# Tuning a minibinder against a DUF5071 domain

The target is a DUF5071 domain-containing protein from Gammaproteobacteria, and the starting design is a 91-residue minibinder that rests its second and third helices against a mostly helical patch. Every structure and binding outcome here is computed, and none has been measured.

Target sequence: MIPLSKHDLDSVEKLSAASDSEVIAILPDLFKWFEDCNWPVFPAICKRISKLQTGHQTEIKNVLLGQDVILKCNVVGHLFPLMDLAQVLQYRSLLQSLVDNASLEDFTEGLIDYVEIQLSRIAKNT

Starting design: GLEIFLEFAVKEARPGKDENGEDIIELLLENEETGEEREVVIPLQQFLKWAVEISAEAVSDENSEEEQEMYSKAKSSIVGALKTYKRLLEQ

Predicted starting complex, target first:
Amino acid sequence: MIPLSKHDLDSVEKLSAASDSEVIAILPDLFKWFEDCNWPVFPAICKRISKLQTGHQTEIKNVLLGQDVILKCNVVGHLFPLMDLAQVLQYRSLLQSLVDNASLEDFTEGLIDYVEIQLSRIAKNT
Amino acid sequence: GLEIFLEFAVKEARPGKDENGEDIIELLLENEETGEEREVVIPLQQFLKWAVEISAEAVSDENSEEEQEMYSKAKSSIVGALKTYKRLLEQ
């Protein structure tokens, strides 16, 4: 289930049949593949993680509180749109903090645009 | 203050330095309804502060949907200016 390379589609195909418990157990390893959303393995990993109803909070918080704008863009811009709104809602305060503390790079890499889409989604549906 | 970005769109943006070597952004602004143009020079940190404030207003539930759209449009203009700023710095 954990890819050996960015092209290991056979390993990620197994994720679709894996239980949530099995995915949660390897979640830190799966999140390493959020470094580049253009890698062939990324779409399947992102889709599988998006179905989790629990167990994602530590890894997502680590990204959003970290220093890597590209990882943040991939989580907020690619993962969050696929997640149920109830799961994204748990991150509302962190998303607001990303806006309130935005740097030049946060704006120019498009992170704030991604964050605004999710905050608007939350506001319109709650 | 930031209200000018609610009336004017950023047409051009360039990086610069003031006489003390501090980063500035040079803007050409246009009121899209009247065609009025203004040239402004803003410290980069002040422009970023306004960008943050406008972005926060665009998602504030204290604002009407119409107000949120107004701020969102202004935000898009200032983000475009920041992207141009960064691109020109890297040349």

The binder's L48, A51, V52, S55, V79 and L82 gather around the target's L104 and F107. Nearby, the binder's K75 forms salt bridges with the target's D113 and E116, and its K86 forms one with E109. Each mutant alters the binder and is compared with the working design, meaning the best so far.

## L to Y at position 82

The binder's L82, on helix 3, lies against the target's L104 and F107. With Y here, the binder likely ranks far below the working design. The mutant has no reliable docked position, perhaps because the phenol ring is too big for the space.

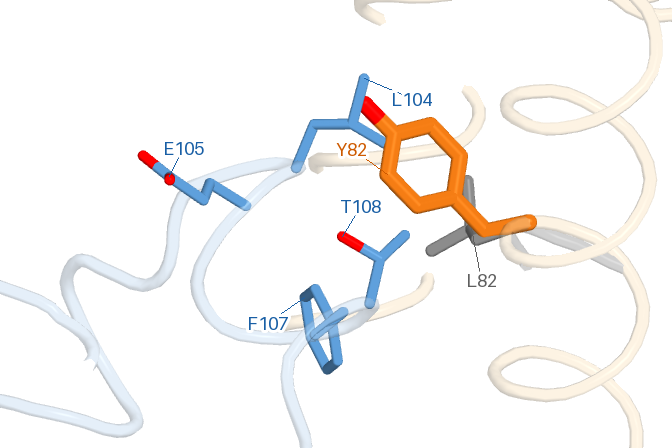
L to Y at position 82, overlaid on the earlier pose near target L104, E105, F107 and T108, with the old side chain gray, the new one orange and target residues blue. Only one of the repeated predictions is pictured each time, with dashes for its possible hydrogen bonds; the text goes by what most predictions agree on, which may be fewer bonds.

## K to E at position 83

Next along the helix, K83 touches the target's T108. Should E be adopted, the target is predicted to be held more weakly. E83 still reaches T108, so the likely cost is putting a negative charge near an acidic surface.

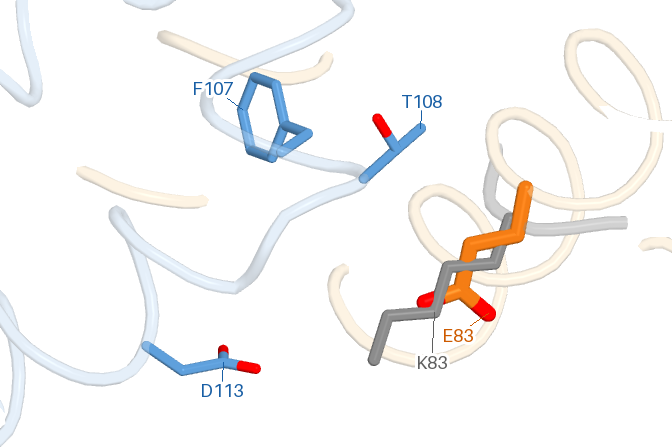
K to E at position 83, with target F107, T108 and D113.

## L to I at position 48 and V to F at position 52

On helix 2, L48 meets the target's L104, and V52 meets its D100 and F107. If I and F are introduced together, predicted binding weakens sharply. No dependable complex emerges. Crowding by the new ring is plausible, but the two substitutions cannot be judged separately.

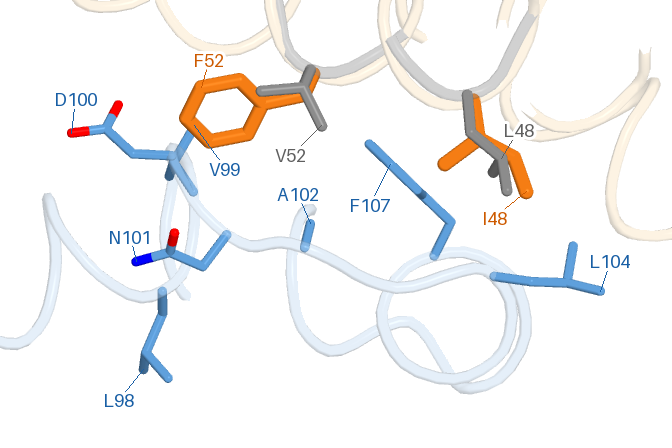
L to I at position 48 and V to F at position 52, overlaid on the earlier pose near target D100, L104 and F107.

## K to R at position 83

Here K83, beside the target's T108, becomes R. Introduced into the working design, this produces essentially no net change in predicted binding. R83 adds a hydrogen bond to the T108 backbone, yet K stays. Alongside the E mutant, this suggests that charge matters more than that bond.

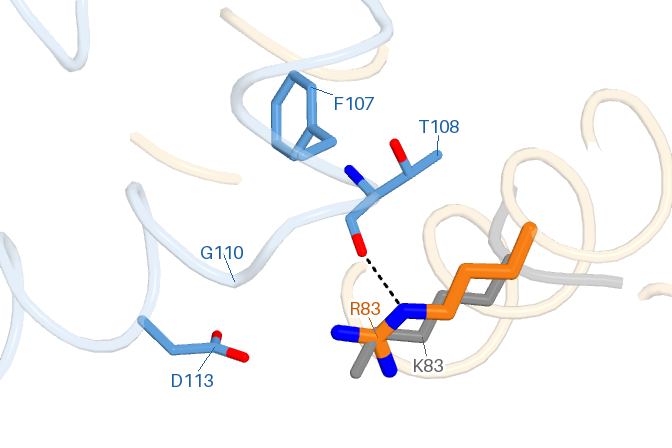
K to R at position 83, with target F107, T108 and D113.

## L to I at position 82

This mutant swaps L82, against the target's L104 and F107, for its isomer. For I, predicted binding is lower. Both contacts survive, but the binder shifts, trading contacts elsewhere. Together with the Y mutant, this suggests a site sensitive to shape.

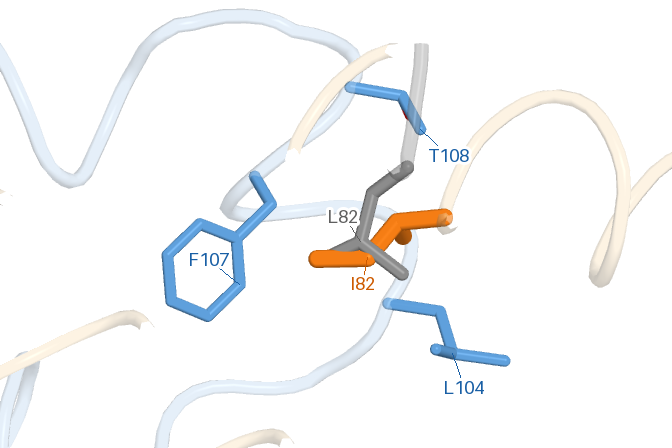
L to I at position 82, with target L104, F107 and T108.

## L to K at position 48 and V to H at position 59

L48 touches the target's L104, while V59, further along helix 2, touches its E116 and L119. With K and H in their places, the modelled association seems to improve, and this becomes the working design.

K48 lies along the target's L104 and F107 and hydrogen bonds to the A102 backbone. H59 hydrogen bonds to the target's D113, touches I117 and makes a backbone hydrogen bond to S120. The pose shifts, bringing the binder's V52 to V99, S55 to D113 and D61 to K124, while K75 loses its bridge to E116. The new polar anchors probably help, though this mutant cannot divide the credit.

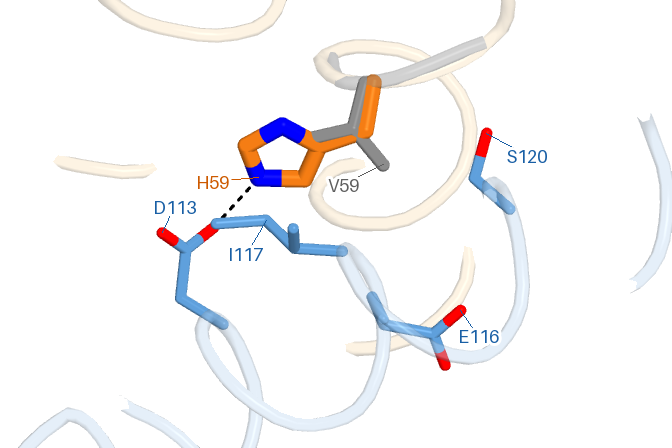
V to H at position 59, with the old binder overlaid on the new pose near target D113, E116, I117 and S120.

## L to N at position 89

L89, on helix 3, only grazes the target's L104. With N, the binder likely ranks far below the working design. N89 has no lasting target contact, and the binder's K86 loses E105. That hardly explains so large a drop, so L may also support the binder's own fold.

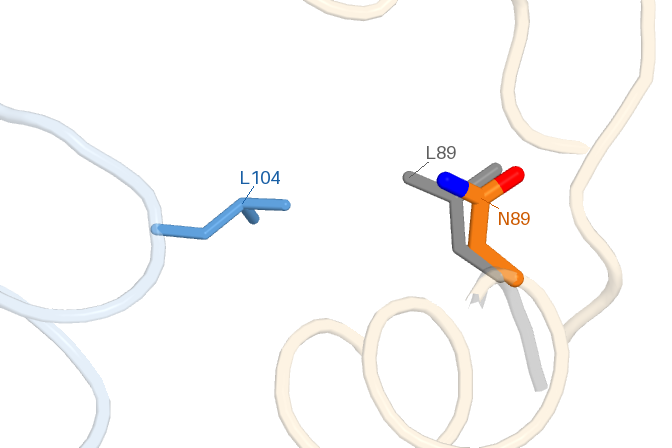
L to N at position 89, with target L104.

## K to E at position 48 and A to N at position 51

K48 bonds to the target's A102 backbone and touches L104 and F107, while A51 sits against F107. Should E and N be adopted, the target is expected to be held far more weakly. The binder finds no convincing placement. E cannot donate the hydrogen bond and N adds polar bulk beside the ring, so either could be responsible.

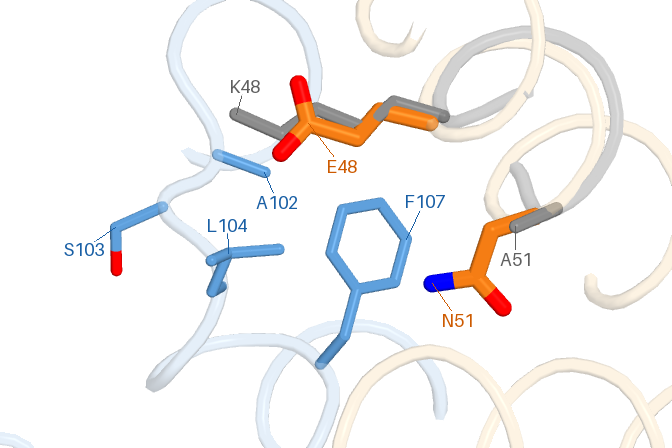
K to E at position 48 and A to N at position 51, overlaid on the earlier pose near target A102, L104 and F107.

## K to L at position 75

K75, on helix 3, forms a salt bridge with the target's D113. If L is introduced, predicted binding weakens greatly. L75 just brushes D113, and the binder's K86 loses L104. The likely cause is leaving the aspartate without its positive partner.

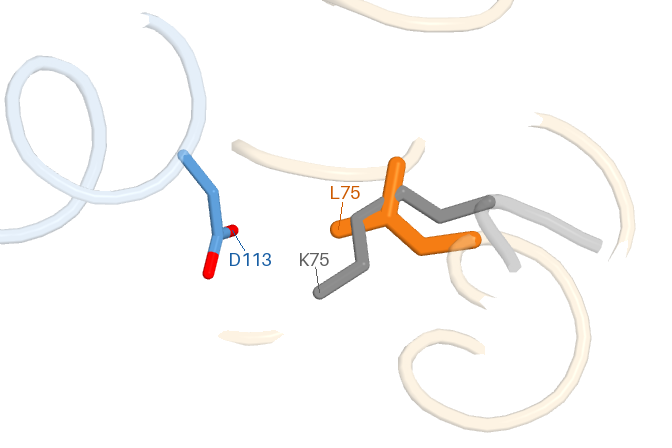
K to L at position 75, with target D113.

## D to E at position 61

The loop residue D61 pairs with the target's K124. Introduced into the working design, E leaves predicted binding about level, and D stays. E61 still touches K124 without the salt bridge, suggesting that this particular bridge contributes little.

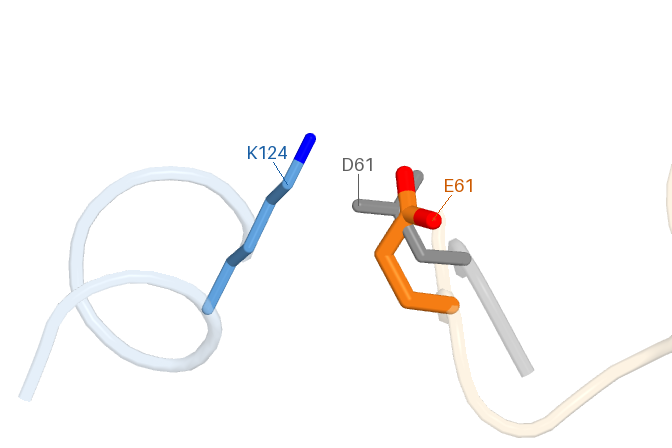
D to E at position 61, with target K124.

## A to V at position 56

A56, on helix 2, makes only faint contact with the target's E116. For V, predicted binding is much lower. The docking becomes uncertain, possibly because a branched side chain needs more room and suits a helix less well.

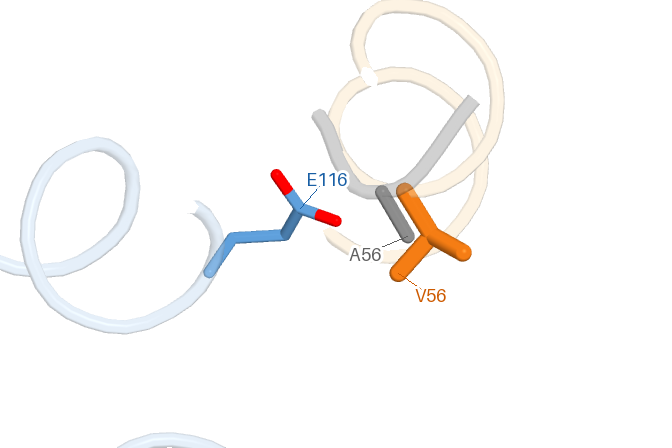
A to V at position 56, with target E116.

## K to G at position 48

K48 spans the target's A102, L104 and F107. With G, the modelled association seems to deteriorate badly. No trustworthy pose remains. Glycine removes the whole side chain and may also loosen the helix.

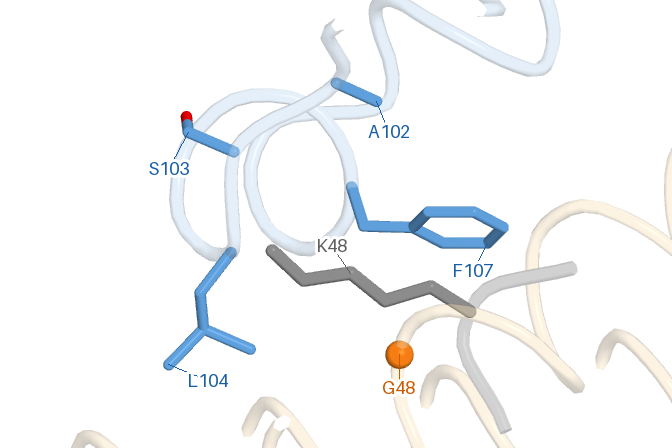
K to G at position 48, with target A102, S103, L104 and F107.

## K to L at position 86

K86, on helix 3, now rests against the target's L104 and E105. With L, the binder likely ranks far below the working design. The complex is poorly defined. Lysine probably suits this mixed surface by offering both a greasy stem and a positive tip.

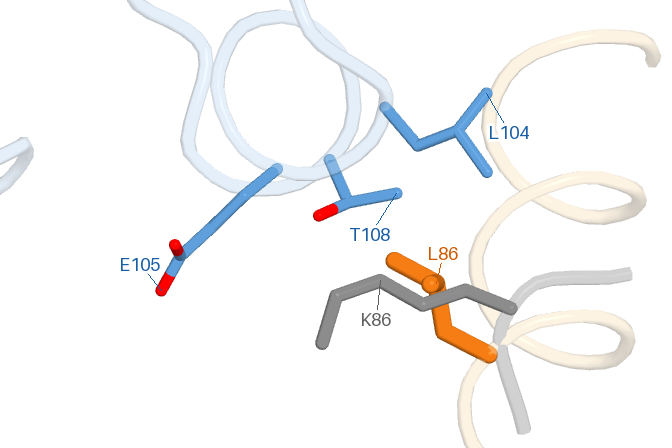
K to L at position 86, with target L104, E105 and T108.

## K to L at position 48

This mutant restores the original L in place of K48, with its contacts to the target's A102, L104 and F107. Should L be adopted, the target is predicted to be held more weakly. L48 keeps only F107, and the binder's H59 loses its hydrogen bond to D113. This isolates a benefit from K48 when H59 is present. L, G and K together suggest that carbon bulk helps and a hydrogen-bonding tip helps further.

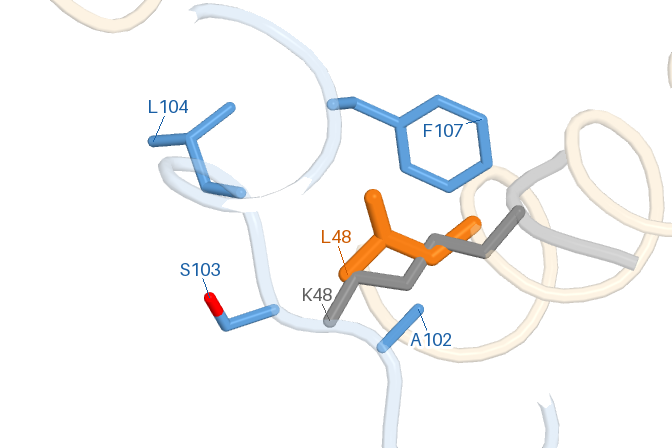
K to L at position 48, with target A102, S103, L104 and F107.

## L to F at position 44

L44, on helix 2, lightly touches the target's L104. If F is introduced, predicted binding falls steeply. No clear binding arrangement appears. The slight original contact explains little, though the ring may crowd either partner.

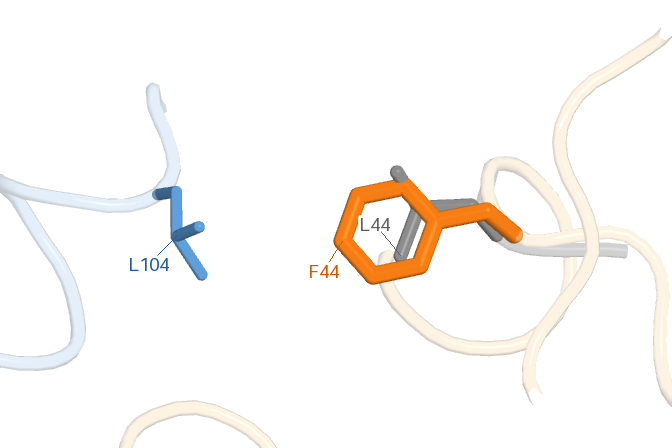
L to F at position 44, with target L104.

## A to I at position 51 and L to Q at position 89

A51 sits against the target's F107, and L89 skims its L104. Introduced into the working design, I and Q produce a large loss in predicted binding. The binder cannot be placed reliably. Bulk at 51 could be at fault, as could polarity at 89, echoing the N mutant there.

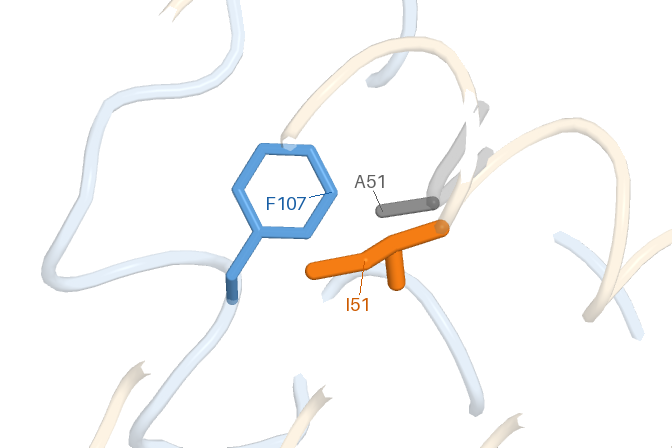
A to I at position 51, with target F107.

## A to R at position 51

This time A51, facing the target's F107, changes alone. For R, predicted binding is far lower, and the pose is unresolved. Every larger residue tried here accompanies a large loss, which suggests little room beside the ring, although only R is tested by itself.

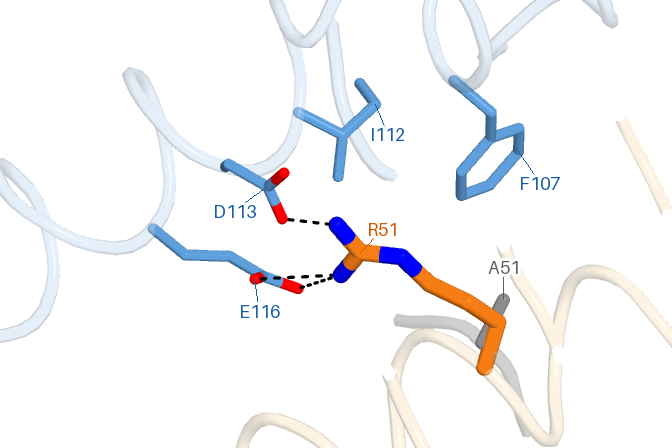
A to R at position 51, with target F107, I112, D113 and E116.

## V to A at position 52

V52 touches the target's V99 and F107. With A, the modelled association seems to improve, and the substitution joins the working design. A52 gives up V99 but keeps F107, while the binder's A56 settles against E116. A smaller side chain may let the helix seat closer, consistent with the earlier mutant carrying F here.

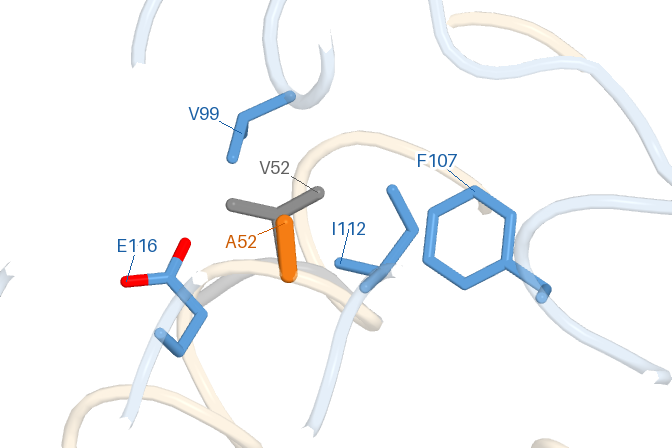
V to A at position 52, with target V99, F107, I112 and E116.

## S to I at position 55

S55, on helix 2, hydrogen bonds to the target's D113 and touches E116. With I, the binder likely ranks above the working design, and the substitution is kept. I55 contacts the target's F107, I112, D113 and E116. Covering that nonpolar surface apparently outweighs losing the serine's bond and some of the packing by the binder's H59.

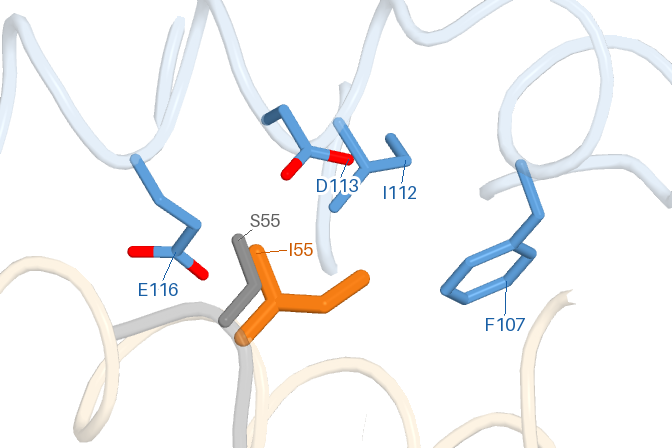
S to I at position 55, with target F107, I112, D113 and E116.

## What this target wants

The best design carries K48, A52, I55 and H59. It is predicted to bind far better than the start, with a confidently modelled interface.

Final design: GLEIFLEFAVKEARPGKDENGEDIIELLLENEETGEEREVVIPLQQFKKWAAEIIAEAHSDENSEEEQEMYSKAKSSIVGALKTYKRLLEQ

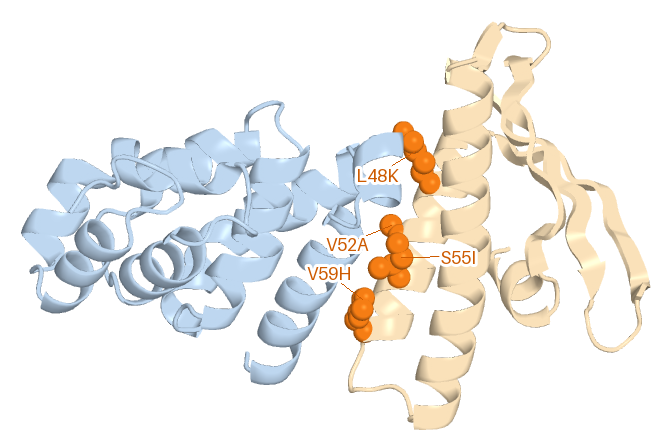
The final complex, with the target pale blue, the binder pale orange and the changed side chains as orange spheres.

The predictions favor a close fit around the target's L104 and F107. On the binder, that means small residues at 51, 52 and 56, a larger hydrophobic one at 55, and leucines at 44, 82 and 89.

Around that center, they favor K48 reaching the target's A102 backbone, K75 pairing with D113, and K86 beside L104 and E105. The binder's H59 also bonds to D113, though its own contribution is not isolated. Position 83 accepts K or R, and 61 accepts D or E.

The predictions argue against aromatic rings at binder positions 44 and 82, extra bulk at 51 and 56, a negative charge at 83, a polar residue at 89, and replacing the lysines at 48, 75 or 86 with leucine.